**Scientist:** The target is an FtsK domain-containing protein from Trichomonas vaginalis, possibly just one domain of it.

Its sequence: MKIPYSECYLNSITAAIGKQNKGKTLTILKQIIIIANTSPHSHVLIYINHSGSPSDNTFESLKHLIKIPIIYLSQEEAEDYLKNFLMYKELYNTIKKQGLEDKIIDKQRDELFETLSISNFDREFLHSLIFLDDAVKSKLITNEKSYFNQLLTQCRHIQCSFFMAVQYFKALSTNIKSNLSTLFIFSGFSRQQLNVMLYQVNLPMSINELYTQYQQLGEHGKIIVDLNKGGVKFD

The starting 75-residue minibinder: MRRRRRRRARREIERLIRKFRRQLDYRKRNPKGKYIYVSYGGRERRVEYSKRRVIRLVRVMIRILFRLLDAVDAD

Predicted starting complex, target first:
């Protein structure tokens, strides 16, 4: 049985590692668009950046392709919203565990989604795409007790898919590194830096083979590492 | 067997009600008012994400939990 591409990224953790202007945001948004267009599930995008403003140039160029609701949060705003979002996910998990989906009336479901600032167009349990963009020195990552981390550690149980754009691999916590599903490593790192990253994720390819091809990447080129199935692609 | 499953379900729902009531009380004492941007259908708008909206959200979730409790008891 072949698993659809979008399901490979559902309920998973993706990181894009690259210096400024390498195309991290673009690459992640393309994955989000694929998921939103090919998944049978209803989704919301929670987009977290420094400002909470929707005026990022890369995002602006692609936002017309994102047909799901988008909630924009600054990193400061994110904790309060995600705290409430975690409570929602706990409620839904209880509903599913008890088989009580049909006992919720439409008025209550509509009010719930209104207060979450999500369209009530999709009335089922929402899958959530959480994208932390430009996560340099982010307390959402480094504080183990943040609601971002609480949702991330439960992602397979609560229909959350995580996407992070960071400039350096060390910006990710040990917990995030050990649970990564997909890793994008953009061009521009030294052989030594690349070797450290690959060692930490147990890539099954020799550094010599990898670095030769890595050096041939264009300015926005990247390695795509599938950490669940094992495998490396160059783009 | 059916009686044990109902009692476990009831207990789990009651646990969440107590948890969410504590969270409601905390939010009443520690208010924050902010606006967030949301987008749907290509339109962006600024939505109040106030203390009142957050309190309402938690109250809605508690009401849903009570309806679930009634459903478990009525089964």
């Amino acid at each position: 049985m072949k698993i659809p591409y979008s399901e490979c990224y559902l309920n998973s953790i993706t990181a894009a590692i690259g210096k400024q202007n390498k195309g991290k945001t673009l690459t992640i948004l393309k994955q989000i668009i694929i998921i939103a267009n090919t998944s049978p599930h209803s989704h919301v995008l929670i987009y977290i950046n420094h400002s909470g403003s929707p005026s990022d140039n890369t995002f602006e160029s692609l936002k017309h392709l994102i047909k799901i609701p988008i909630i924009y949060l600054s990193q400061e705003e994110a904790e309060d919203y995600l705290k409430n979002f975690l409570m929602y996910k706990e409620l839904y998990n209880t509903i599913k565990k008890q088989g009580l989906e049909d006992k919720i009336i439409d008025k209550q479901r509509d009010e719930l989604f209104e207060t979450l600032s999500i369209s009530n167009f999709d009335r089922e349990f929402l899958h959530s795409l959480i994208f932390l963009d430009d996560a340099v020195k982010s307390k959402l990552i480094t504080n183990e007790k943040s609601y971002f981390n609480q949702l991330l550690t439960q992602c397979r149980h609560i229909q959350c898919s995580f996407f992070m754009a960071v400039q350096y691999f060390k910006a990710l916590s040990t917990n995030i590194k050990s649970n990564l599903s997909t890793l994008f490593i953009f061009s521009g790192f030294s052989r030594q830096q690349l070797n450290v990253m690959l060692y930490q994720v147990n890539l099954p390819m020799s550094i010599n083979e990898l670095y030769t091809q890595y050096q041939q990447l264009g300015e926005h080129g990247k390695i795509i590492v599938d950490l669940n199935k094992g495998g490396v692609k160059f783009d | 067997m059916r009686r044990r499953r109902r009692r476990r379900a009831r207990r789990e729902i009651e646990r969440l009600i107590r948890k969410f009531r504590r969270q409601l009380d905390y939010r009443k004492r520690n208010p924050k008012g902010k606006y967030i941007y949301v987008s749907y259908g290509g339109r962006e708008r600024r939505v109040e994400y106030s203390k009142r909206r957050v309190i309402r959200l938690v109250r809605v979730m508690i009401r849903i939990l009570f309806r679930l409790l009634d459903a478990v008891d009525a089964d």

What is the site like?

**Colleague:** The binder's two helices meet a helical surface around target Met87, Leu91 and Leu112, while its first strand pairs with target Ile70 and Tyr72. All structures and outcomes here are computed predictions, with no binding measured.

**Scientist:** What does L16M+A71L do?

**Colleague:** Predicted affinity is about unchanged, so the starting design stays. Met16 in the first helix adds a contact with target Leu91, and Leu71 in the second reaches target Leu100, but binder Ala9 leaves target Gln98.

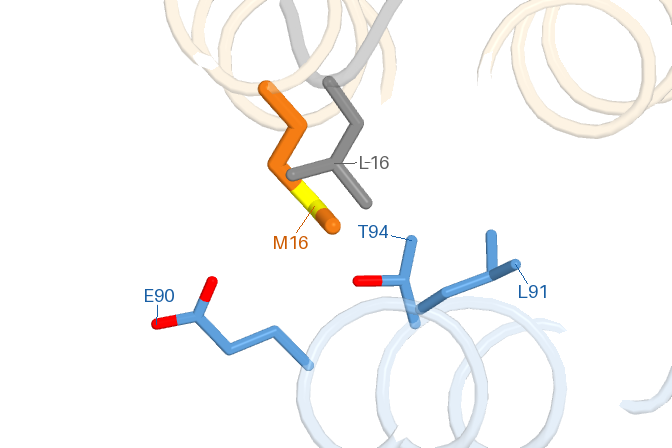
L16M, with the old side chain gray, the new one orange, and target Glu90, Leu91 and Thr94 blue. Each close-up shows one of several predicted models, with close polar atoms joined by dashes; the text follows the consensus of the predictions, so the two can differ.

**Scientist:** And F20I+L57Y?

**Colleague:** That variant is expected to reduce affinity. Ile20 still touches target Met87. In the second helix, Tyr57 keeps leucine's partners, reaches target Leu112 and hydrogen-bonds to the target backbone. These added contacts leave the decline unexplained.

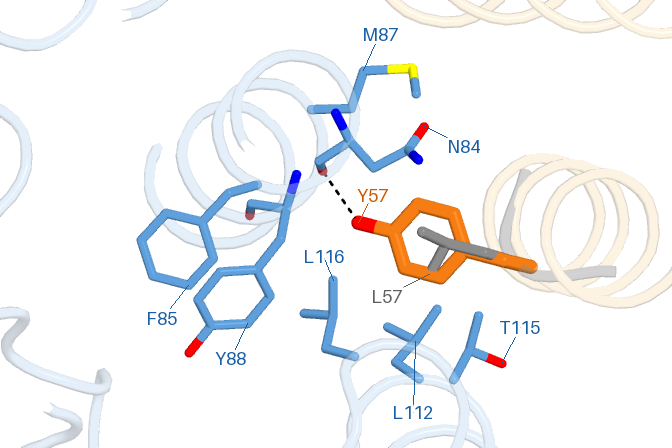
L57Y among target Asn84, Tyr88, Leu112, Thr115 and Leu116.

**Scientist:** What about R5K+V54N?

**Colleague:** It is expected to enhance affinity, and becomes the best design so far. Val54 in the second helix only grazes target Asn84, whereas asparagine's amide hydrogen-bonds to it. Binder position 5 has no lasting contact either way, so the polar match is a plausible cause, though neither mutation is tested alone.

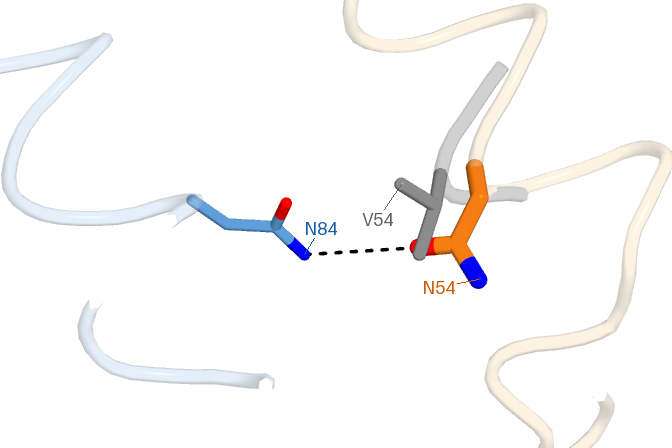
V54N beside target Asn84.

**Scientist:** Building on that, Y37M+M61V?

**Colleague:** Affinity is expected to fall. Met37 preserves the strand pairing but loses tyrosine's contact with target Pro54. In the second helix, Met61 spans target Met87, Tyr88, Leu91 and Leu112; the shorter valine misses Tyr88 and Leu112.

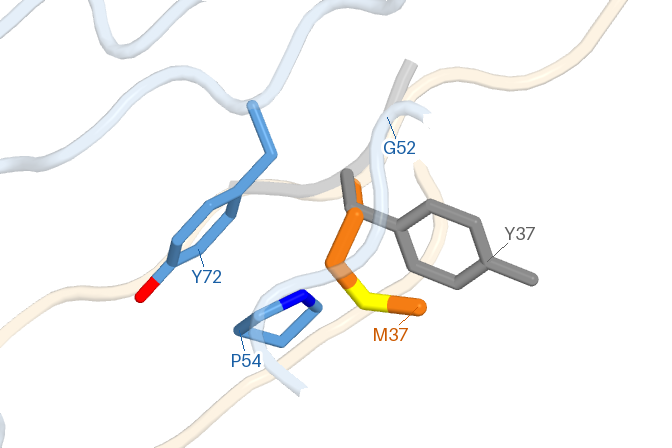
Y37M with target Gly52, Pro54 and Tyr72.

**Scientist:** How does L16Q+M61W fare?

**Colleague:** It is expected to reduce affinity sharply. Gln16 trades leucine's packing for a hydrogen bond to target Thr94. Trp61 retains methionine's partners, but binder Tyr49 loses target Leu116, perhaps because the bulky indole shifts the fit.

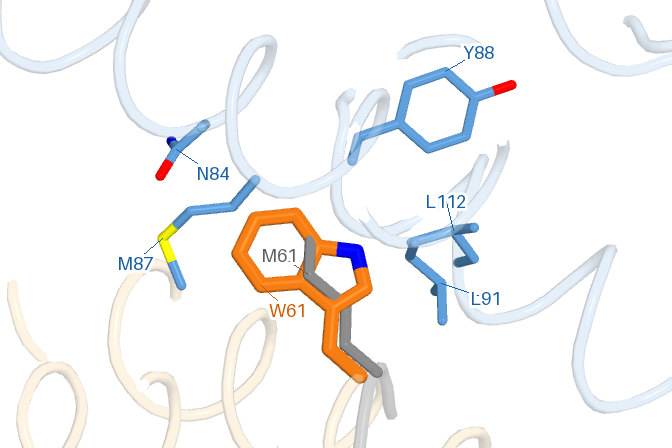
M61W among target Met87, Tyr88, Leu91 and Leu112.

**Scientist:** And I36T+I64M?

**Colleague:** Little change in affinity is predicted, and neither is kept. Thr36 in the first strand gives up hydrophobic contacts with target Leu73 and Tyr81. Met64 in the second helix exchanges target Ile104 for Tyr92 while holding Leu91 and Leu112.

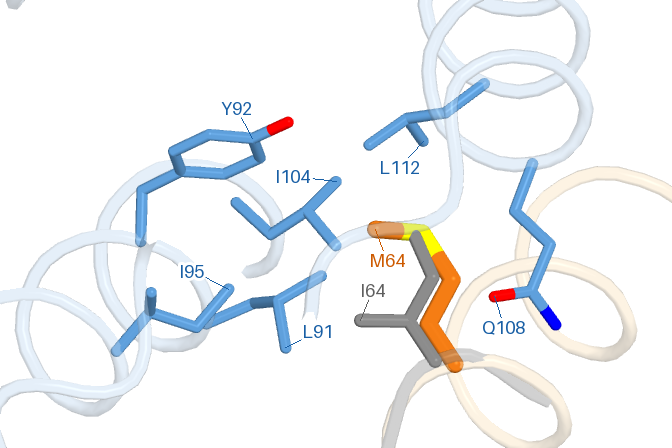
I64M with target Leu91, Tyr92, Ile104 and Leu112.

**Scientist:** What comes of F20L+M61F?

**Colleague:** A large drop in affinity is expected. Both residues keep their partners around target Met87, yet binder Gln23 loses that methionine and Tyr49 again loses target Leu116. A rigid ring may fit poorly where flexible Met61 sits.

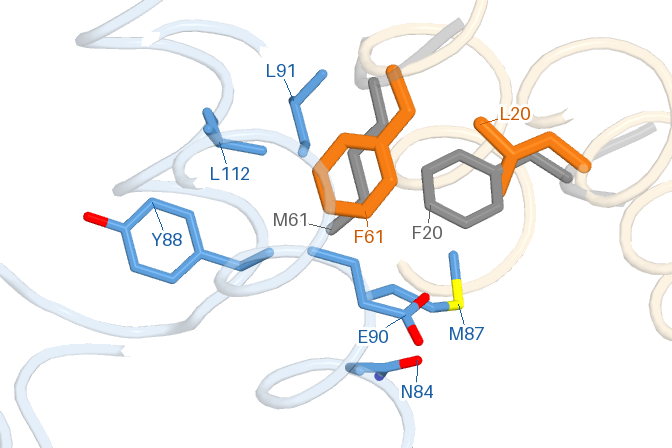
F20L+M61F around target Met87, Tyr88, Leu91 and Leu112.

**Scientist:** What about L16K+L65F?

**Colleague:** Modelled affinity holds about level, so the pair is not adopted. Lys16 largely withdraws from target Glu90 and Thr94, while Phe65 in the second helix picks up that threonine, possibly compensating.

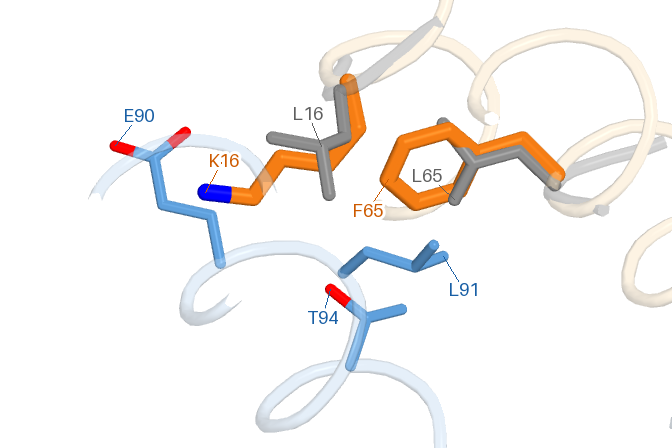
L16K+L65F beside target Glu90, Leu91 and Thr94.

**Scientist:** And M61V+R67V?

**Colleague:** These mutations are expected to reduce affinity. Val61 again falls short of target Tyr88 and Leu112. Farther along the helix, Val67 loses the long arginine's packing against target Lys103 and Ile105.

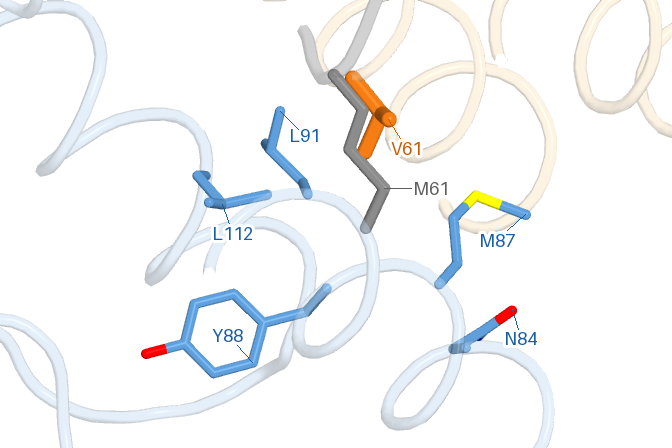
M61V with target Met87, Tyr88, Leu91 and Leu112.

**Scientist:** Does E12Q+E44I change anything?

**Colleague:** Predicted affinity hardly moves, and neither carries forward. Gln12 in the first helix adds a hydrogen bond to target Thr94. Ile44 in the second strand loses a salt bridge to target Lys63 but also removes a like charge near target Glu60, so the effects may cancel.

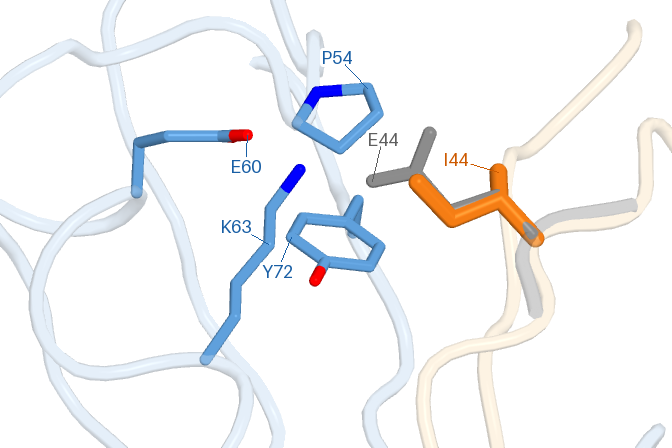
E44I near target Pro54, Glu60 and Lys63.

**Scientist:** How about Y49F+L68V?

**Colleague:** The pair is expected to enhance affinity, and joins R5K+V54N in the best design so far. In the second strand, Phe49 gives up tyrosine's hydrogen bonds and rests against target Tyr81, Leu116 and Ser117, perhaps avoiding the cost of burying a hydroxyl. Val68 in the second helix keeps target Ile95 and Leu100 but loses Ile104. Either mutation could be responsible.

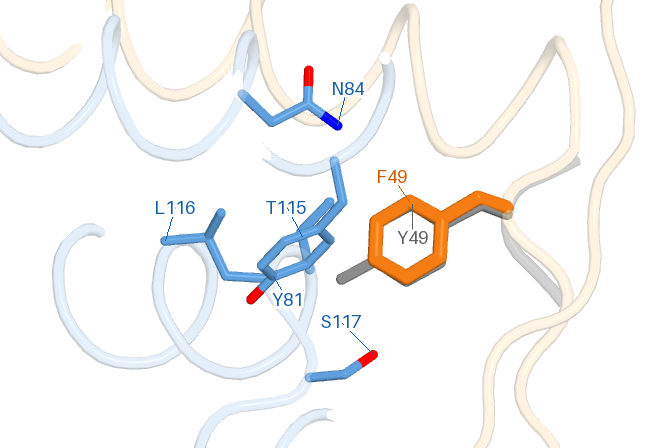
Y49F beside target Tyr81, Leu116 and Ser117.

**Scientist:** From there, V47L+I64V?

**Colleague:** Lower affinity is predicted. Leu47 in the second strand keeps little of valine's contact with target Ser117, and Val64, one carbon smaller than isoleucine, no longer reaches target Leu112. Looser packing may be the cause.

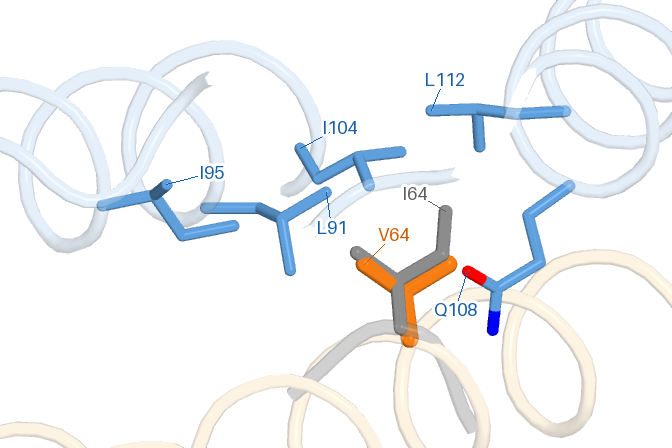
I64V among target Leu91, Ile104, Gln108 and Leu112.

**Scientist:** What does R27Q+F49Y do?

**Colleague:** It is expected to reduce affinity. Gln27 in the first helix preserves the hydrogen bond to target Asn84. The restored Tyr49 forms hydrogen bonds but leaves target Leu116 and Ser117, suggesting that packing there matters more.

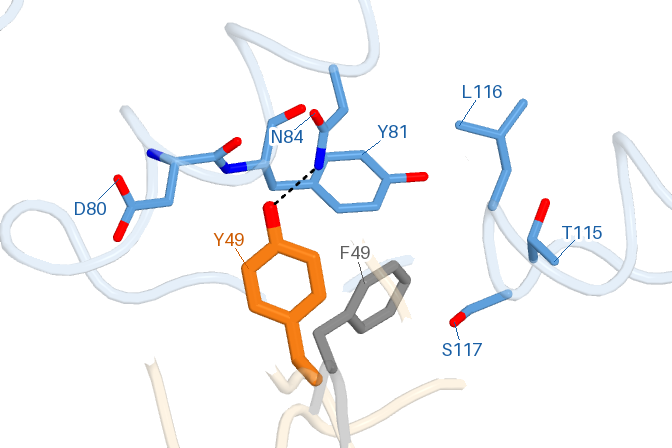
F49Y with target Asp80, Tyr81, Asn84 and Leu116.

**Scientist:** And F49N+L65F?

**Colleague:** Expected affinity declines. Small, polar Asn49 loses all the ring's steady contacts, while Phe65 adds target Thr94. L65F also appears in an earlier neutral pair, so the missing ring is the likelier cause.

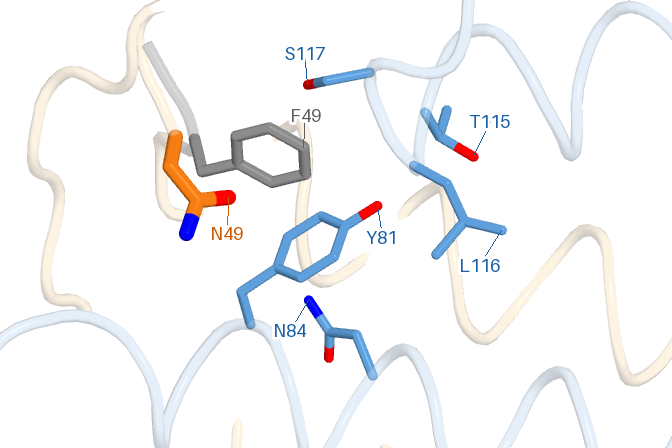
F49N near target Tyr81, Leu116 and Ser117.

**Scientist:** What about R53N+R67A?

**Colleague:** This variant is predicted to reduce affinity. Arg53 in the second helix hydrogen-bonds to target Ser117 and the backbone of Glu114 and Thr115, which asparagine seems too short to do. Ala67 also loses contact with target Ile105.

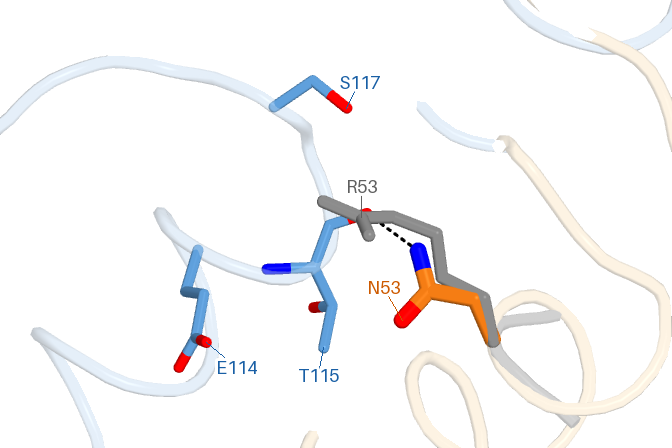
R53N beside target Glu114, Thr115 and Ser117.

**Scientist:** How does E12K+L16F turn out?

**Colleague:** It is expected to reduce affinity greatly. Reversing Glu12's charge removes its salt bridge to target Lys97 and its hydrogen bond to target Gln98, and may introduce repulsion. Phe16 keeps leucine's partners, though its bulk could contribute.

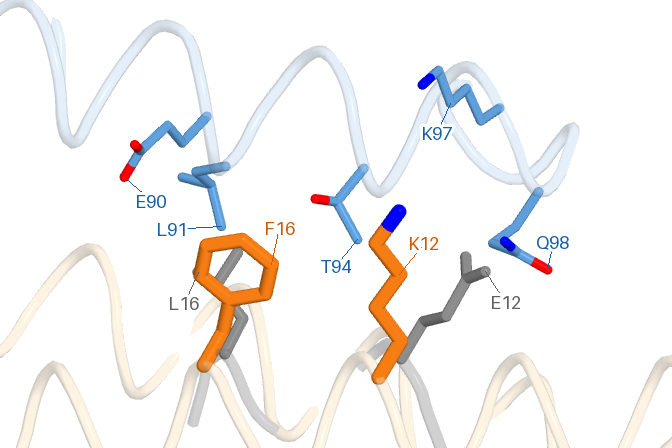
E12K+L16F with target Glu90, Thr94, Lys97 and Gln98.

**Scientist:** And L57S+A71L?

**Colleague:** The prediction is reduced affinity. Small, polar Ser57 loses target Leu116 and only brushes Asn84 and Thr115. Leu71 reaches target Leu100, as in its earlier neutral pairing, which points tentatively to the loss of Leu57.

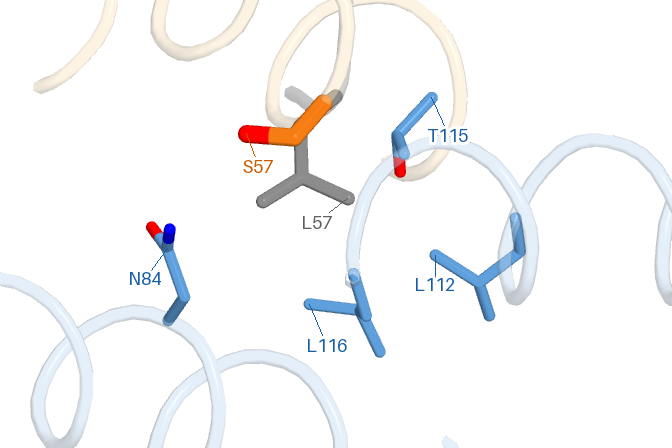
L57S among target Asn84, Thr115 and Leu116.

**Scientist:** Which design is best overall?

**Colleague:** R5K+Y49F+V54N+L68V, which has a confidently modelled interface and is expected to enhance affinity greatly over the start.

Its sequence: MRRRKRRRARREIERLIRKFRRQLDYRKRNPKGKYIYVSYGGRERRVEFSKRRNIRLVRVMIRILFRVLDAVDAD

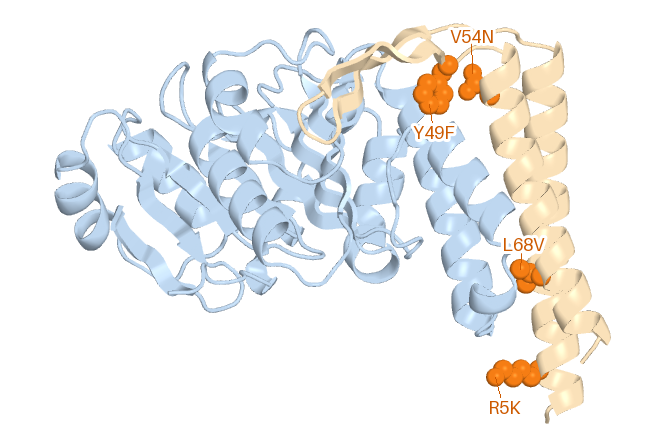
The final complex, with the target pale blue, the binder pale orange and the mutated side chains as orange spheres.

**Scientist:** So what does this target want from a binder?

**Colleague:** The predictions favor closely fitted aliphatic side chains at binder Leu57, Met61 and Ile64, covering target Met87, Leu91, Leu112 and Leu116, with binder Phe49 against target Tyr81. Around that core, they favor strand pairing through binder Tyr37 and Ser39, and matched polar partners: Asn54 for target Asn84, Glu12 for target Lys97, and a long Arg53 for the target backbone.

They disfavor rings or valine at binder position 61, serine or tyrosine at 57, asparagine at 49, lysine at 12, and shorter side chains at 53, 64 or 67. Because every variant pairs two mutations, each of these preferences remains an inference.